Mutations in an antibody Fv directed at a UPF0175 family protein

The target was a UPF0175 family protein from a Chloroflexota bacterium.

Target sequence: MTTDEVVLEVRLPRELALAMQTAGLEETALPDEMRKALAISLFRRGLFSIGKAAELAGVPLAEFMELLVENRVPVAEYSPEEVERDAATIERAER

Starting Fv, numbered sequentially along each chain: VH: QVQLQQPGAELVKPGTSMKLSCKASGYNFTRGFMHWVKQRPGQGLEWIGMILIILDTIKYNENFKSKATLTVDKSSSTAYMQFSSLTSEDSAVYYCVRKLLGDSVDVGGEEYWGQGTTLTVSS VL: DIVLTQSPASLAVSLGQRATISCRASESVYDDGDNYMHWYQQKPGQPPKLLIFRASNLNSGIPVRFSGSGSRTDFTLTINPVEADDVATYYCHQSNESPRTFGSGTKLEIK

This is the structural model for those sequences.
């Protein structure tokens, strides 16, 4: 399943893209940063498990957990079932 | 540099309750697992349980579920194990163990051990 | 619970010789390409120190004279050549299933 991908085109107003570059976010880094931001959002909203969100972000699970901490993603919004699922994913990776 | 600080020794009387501490420094406390391990002379090592700090979930060895309660205080980066009603069978060295996830099969996660607390329950 | 049976319980080996320690699990510790069996060394007054993880991977900072082998239920720690610094108790440990368990230990002494 290495090449079953969807390509998305994202259009940004030129002035905002320039503001982002001025803030230090280069255009070549945008795809990675956008995937990370989306992964955090989908995880926070309960739409993706922690494993699926890490996969979308393109980072190892350990690094994704750091991203969650850095972005202060609250765990209190989780249902008991979501907590158990994600804990099992992390536990299997820690073995 | 990761460090786990545990009191060296505790002497307590049977029937009391007690809380052992494990203070972490040198890393992001909420990342990964904190495990607790018991070692009695002649009995080897026993896994007590673990807490996944980011999700506040705990898994216990069933043999310890009625004896020990695992908690964390994220603000002080300290893990705790509280005993109910101590007996002489609880006399042991208790280790806290911090495990961090590795990135691949060739690079295992990092593992750090506290120096252990020697608990003596004496009548 | 997965019971880990170590043999021998104690072992005396001459300096420069090979030491072999066995660990047998009551159930397989293999899952998805890996064997979740680990080896620890413990000296008096110290916490255990990880030597080998996932059956055969040498932990960082551990001398190459330590090696691990085995699969599923039968595992071996080999120390070759044995040096004076290796006097310790050795434990196998499985993390495949909860509760995680340890072997009863093998005490290594120099003859």

Every structure and binding outcome here was computed, not measured.

1. Heavy L55D with light R100I lowered computed binding relative to the starting design. Heavy Leu55 had rested against target Val75, Tyr78, Asp86 and Ala87, and light Arg100 had formed a salt bridge with target Glu94. The variant could not be placed reliably. The aspartate may have been repelled by Asp86, and isoleucine could not supply the charge pairing.

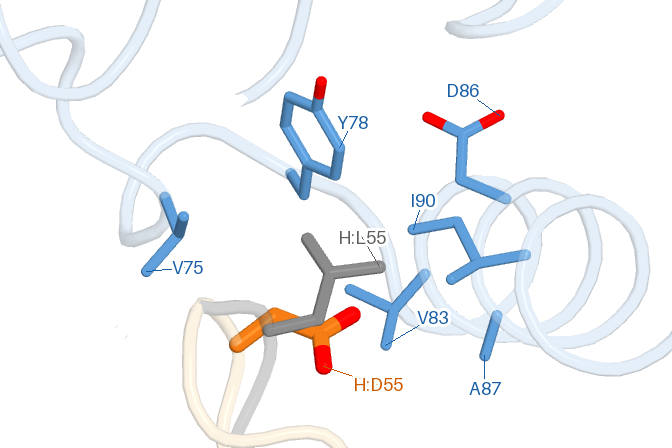
Heavy L55D laid onto the earlier pose near target Val75, Tyr78, Asp86 and Ala87, with the old side chain gray, the new one orange and target residues blue. Each close-up shows one of several predicted models, with close polar atoms joined by dashes; a bond that most other predictions lack is treated as absent in the text.

2. Predicted affinity decreased with heavy T30A and light R100Y. Heavy Thr30 had only grazed target Val69, so the loss of the light Arg100 salt bridge to target Glu94 seemed the likelier cause, although the binding mode was uncertain.

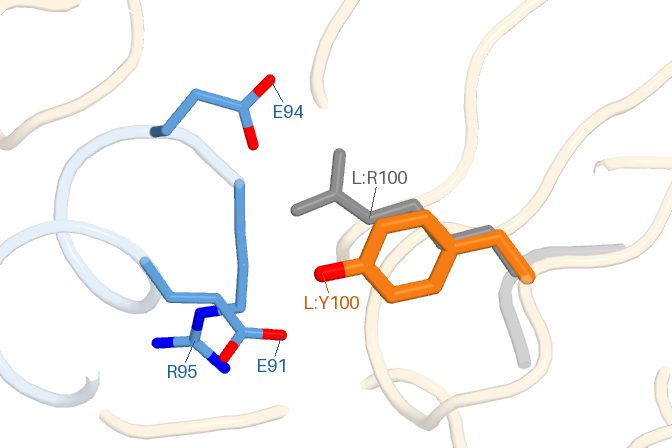
Light R100Y laid onto the earlier pose near target Glu91, Glu94 and Arg95.

3. Heavy N28L with light R100E scored below the starting design and gave no dependable pose. Heavy Asn28 had lain at the fringe of target Val69, while the light mutation reversed the charge that had faced target Glu94. Hydrophobic, aromatic and acidic replacements of light Arg100 had now all accompanied weaker predicted binding, suggesting that its positive charge mattered, though none was tested alone.

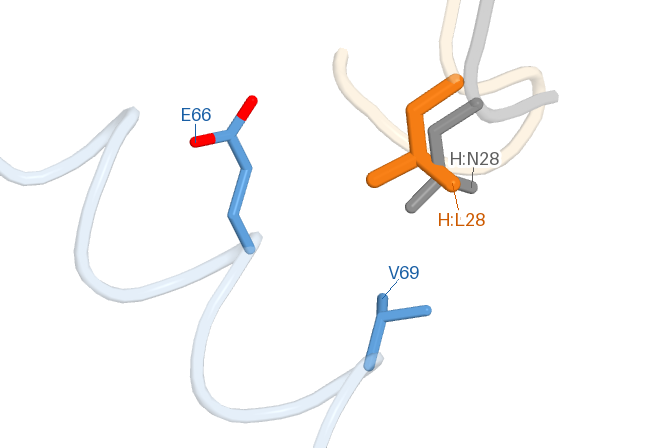
Heavy N28L laid onto the earlier pose near target Glu66 and Val69.

4. With heavy M50Y/K59R, computed binding went up, and this became the best design so far. In CDR-H2, Tyr50 kept the methionine's packing against target Glu91 and added a hydrogen bond to it. Heavy Arg59 retained the lysine's salt bridge with Glu91 and also reached target Glu84. A hydroxyl donor and a broad guanidinium group both suit an acidic helix face, and either could have contributed.

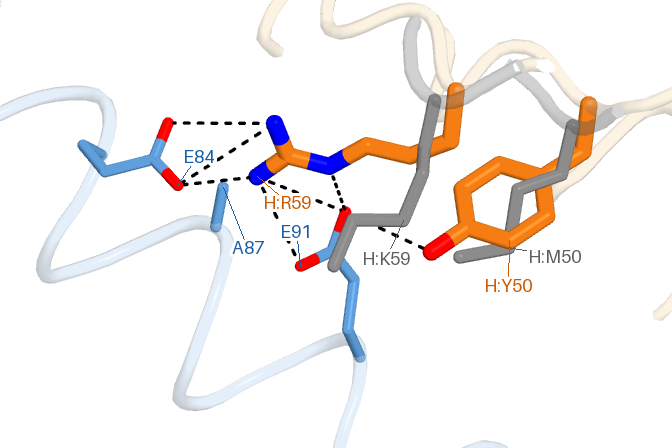
Heavy M50Y/K59R beside target Glu84, Ala87 and Glu91.

5. Predicted binding was much weaker for light Y36E/S95W. Light Tyr36 had packed against and hydrogen-bonded to Arg95, the target's C-terminal residue, which light Ser95 touched only lightly. No reliable pose emerged. Glutamate might have been expected to pair with arginine, but it removed an aromatic surface, and the tryptophan may have crowded the site.

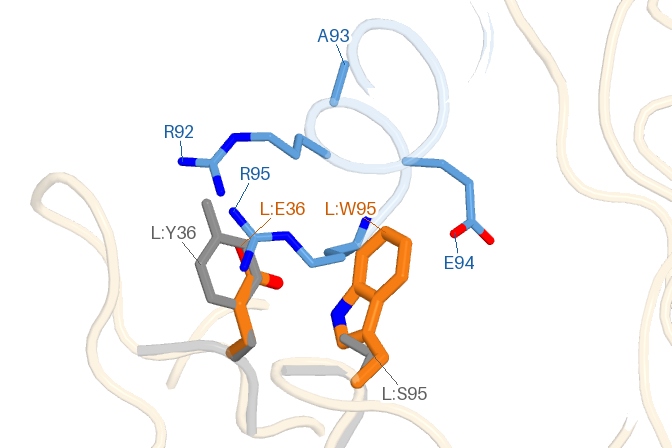
Light Y36E/S95W laid onto the earlier pose near target Arg92, Glu94 and Arg95.

6. Heavy F33Y/I54F scored far below the best design so far. Heavy Phe33 had lain against target Ile90, Glu91 and Glu94, and heavy Ile54 had brushed target Met65, Val69, Val75 and Ile90. Both mutations added bulk, perhaps more than these positions could hold, but the modelled complex was too uncertain to show this.

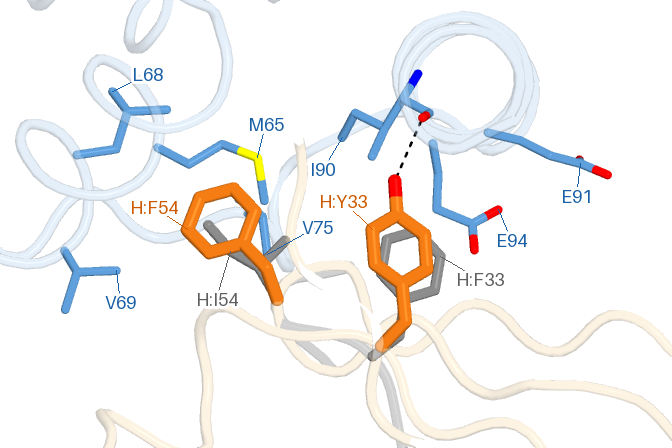
Heavy F33Y/I54F with target Met65, Val69, Val75, Ile90, Glu91 and Glu94.

7. Heavy R59F/G102V left predicted affinity about unchanged and was not kept. Heavy Phe59 gave up the salt bridges with target Glu84 and Glu91 and packed on target Ala87, Ile90 and Glu91. Heavy Val102 lacked the glycine's faint contact with target Ala62. As the pose shifted, heavy Phe33 and Tyr50 lost Glu91, while Phe33 reached target Met65, and heavy His35 and Tyr50 packed on target Glu94. New packing apparently offset the lost polar bonds.

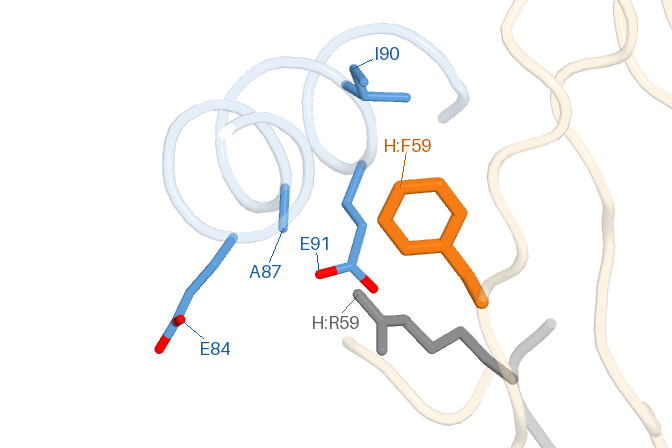
Heavy R59F beside target Glu84, Ala87, Ile90 and Glu91.

8. Computed binding fell sharply with heavy L52F and light S95A. Heavy Leu52 had fitted against target Ala87 and Ile90, where a rigid ring may have been too large. The alanine removed a hydroxyl near target Arg95. With no trustworthy pose, neither explanation could be preferred.

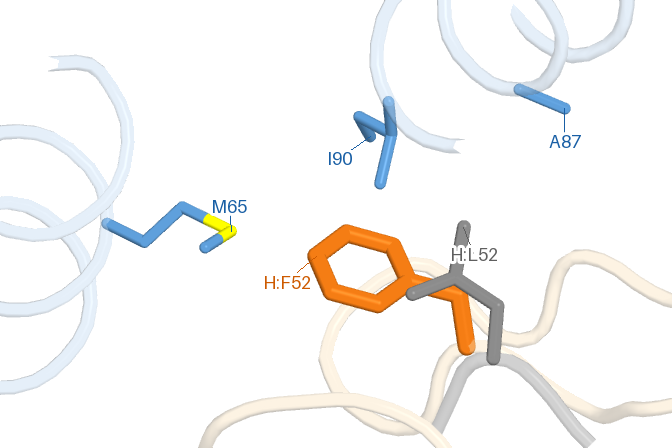
Heavy L52F with target Met65, Ala87 and Ile90.

9. For heavy F33W/L55K, predicted affinity decreased greatly and the docking became uncertain. Tryptophan enlarged the ring that had met target Ile90, Glu91 and Glu94. Lysine put a charge where heavy Leu55 had packed on target Val75, Asp86 and Ala87. Neither charge at heavy position 55 had fared well, hinting that nonpolar packing counted for more than pairing with Asp86.

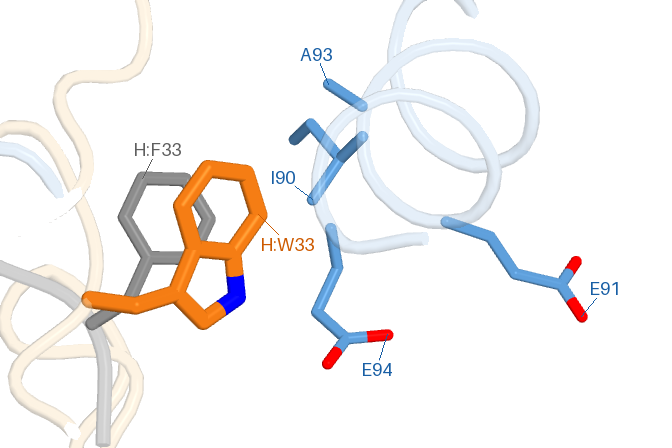
Heavy F33W with target Ile90, Glu91, Ala93 and Glu94.

10. Heavy Y50L/L101Y made predicted binding far weaker, leaving no credible pose. Leucine could not reproduce the hydrogen bond from heavy Tyr50 to target Glu91, but designs lacking that bond had docked before. Suspicion therefore fell more on CDR-H3, where Leu101 had nestled among target Leu61, Ala62, Met65, Ala93 and Glu94, a mostly nonpolar site that might not admit tyrosine.

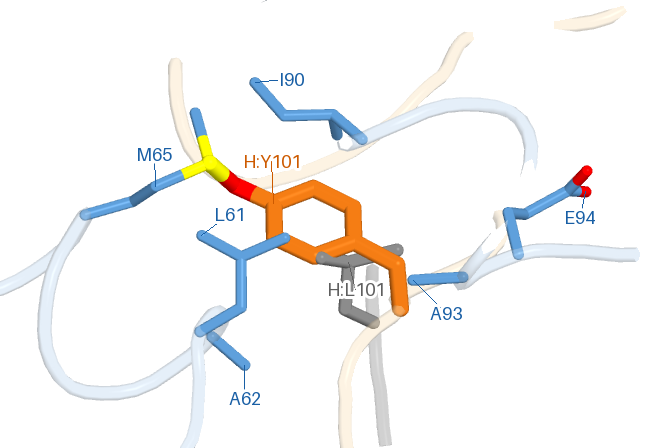
Heavy L101Y with target Leu61, Ala62, Met65, Ala93 and Glu94.

11. Heavy L55F/V107H scored level with the best design so far and was not carried forward. Heavy Phe55 kept the leucine's contacts with target Val75, Asp86 and Ala87 and extended to Ile50, Val83 and Ile90, while heavy Thr30 settled against target Val69. Heavy position 107 made no lasting contact with either side chain. The site evidently had room for a ring, but the contacts did not explain why wider packing brought no gain.

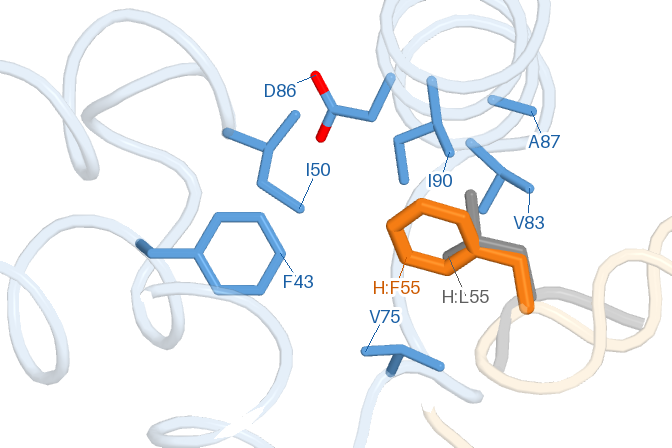
Heavy L55F among target Ile50, Val75, Val83, Asp86, Ala87 and Ile90.

12. Predicted affinity increased greatly with heavy R31T/L100D, which became the best design so far. In CDR-H1, Thr31 gave up the arginine's salt bridge with target Glu66 but packed on target Met65, Glu66 and Val69. Elsewhere in the heavy chain, Thr30 gained packing on Val69, Ile54 on Met65 and Leu101 on target Ile90. The shorter side chain may have let the loops sit closer to the helix. Neither leucine nor aspartate at heavy position 100 made steady contact, though an indirect effect on CDR-H3 remained possible.

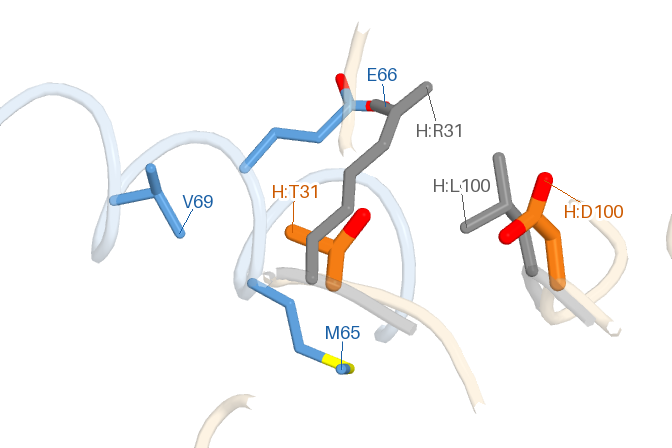
Heavy R31T/L100D with target Met65, Glu66 and Val69.

13. Heavy F33W/I54V sent computed binding steeply down, and the pose was unresolved. Valine shortened heavy Ile54, which by then packed on target Met65 and Leu68. Heavy Phe33 had still lain against target Ile90, Glu91 and Glu94. Every enlargement of that ring had coincided with a large drop, suggesting a tight fit, although a second mutation was always present.

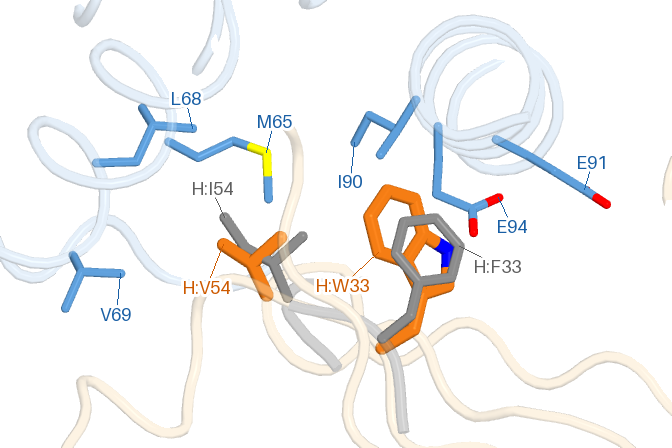
Heavy F33W/I54V with target Met65, Leu68, Ile90, Glu91 and Glu94.

14. Predicted binding was stronger with heavy L55M and light N35S, and both were carried forward. Heavy Met55 preserved the contacts with target Val75, Asp86 and Ala87 and added Val83 and Ile90. Heavy Lys99 gained a hydrogen bond to the backbone of target Glu94, while heavy Ile54 lost target Leu68. Light position 35 had no stable contact before or after. Flexible methionine may have followed this surface better than phenylalanine had, but the accompanying mutations differed and its effect was not isolated.

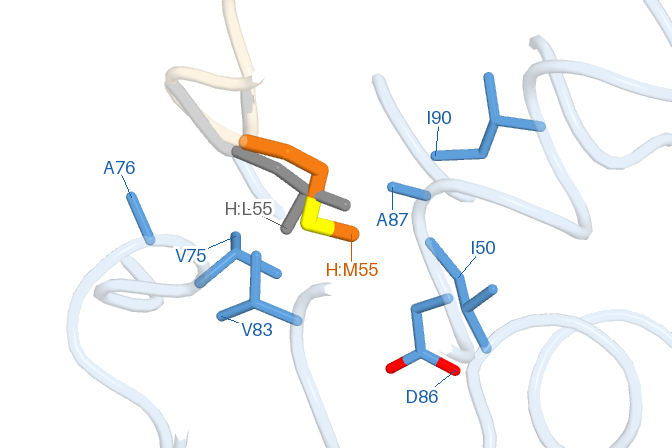
Heavy L55M among target Val75, Val83, Asp86, Ala87 and Ile90.

15. Heavy D56F with light N96W scored below the best design so far and was set aside. Heavy Phe56 lost the aspartate's contact with target Ala76. Light Trp96 packed on target Arg95 in place of the asparagine's hydrogen bond. Light Asp31 also lost its salt bridge to Arg95, and light Tyr36 and His38 lost their hydrogen bonds to it. The bulky indole probably disturbed this polar network.

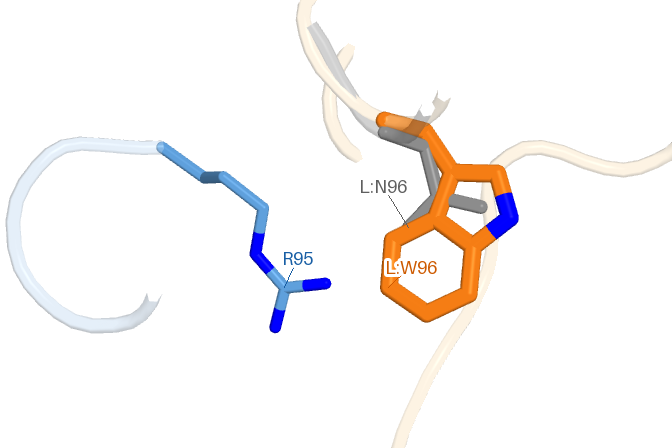
Light N96W beside target Arg95.

The best design overall was design 14, which carried heavy R31T/M50Y/L55M/K59R/L100D and light N35S. It had a confidently modelled interface and scored far above the starting design.

Final sequence: VH: QVQLQQPGAELVKPGTSMKLSCKASGYNFTTGFMHWVKQRPGQGLEWIGYILIIMDTIRYNENFKSKATLTVDKSSSTAYMQFSSLTSEDSAVYYCVRKDLGDSVDVGGEEYWGQGTTLTVSS VL: DIVLTQSPASLAVSLGQRATISCRASESVYDDGDSYMHWYQQKPGQPPKLLIFRASNLNSGIPVRFSGSGSRTDFTLTINPVEADDVATYYCHQSNESPRTFGSGTKLEIK

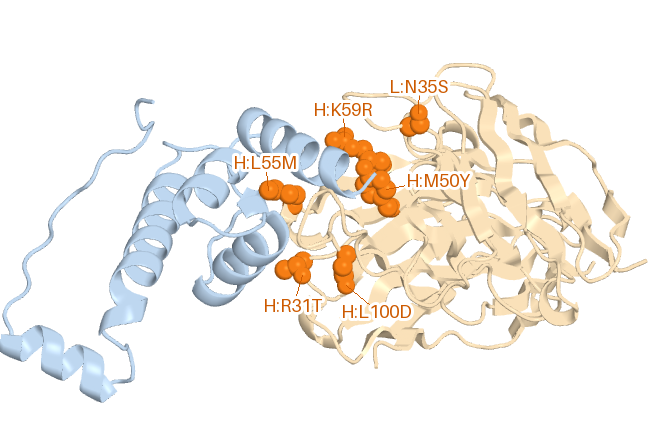
The final complex, with the target pale blue, the binder pale orange and side chains that differ from the start shown as orange spheres.

Because mutations came in pairs, preferences at single positions remained inferences. The predictions favored a close, largely nonpolar fit from the heavy chain: Phe33, Leu52 and Leu101 around target Ile90, Ile54 against target Met65 and Val69, a compact threonine at position 31 beside Met65 and Glu66, and a flexible hydrophobic side chain at position 55 between target Val75, Val83 and Ala87.

At the target's acidic residues, they favored cations and hydrogen-bond donors. Light Arg100 and heavy His35 and Lys99 engaged Glu94, while heavy Tyr50 and Arg59 engaged Glu91, although aromatic packing at position 59 did about as well. Target Arg95 was best served by the polar network of light Asp31, Tyr36, His38, Ser95 and Asn96. The predictions argued against replacing light Arg100, placing a charge at heavy position 55, enlarging heavy Phe33, Leu52 or Leu101, and crowding target Arg95 with tryptophan.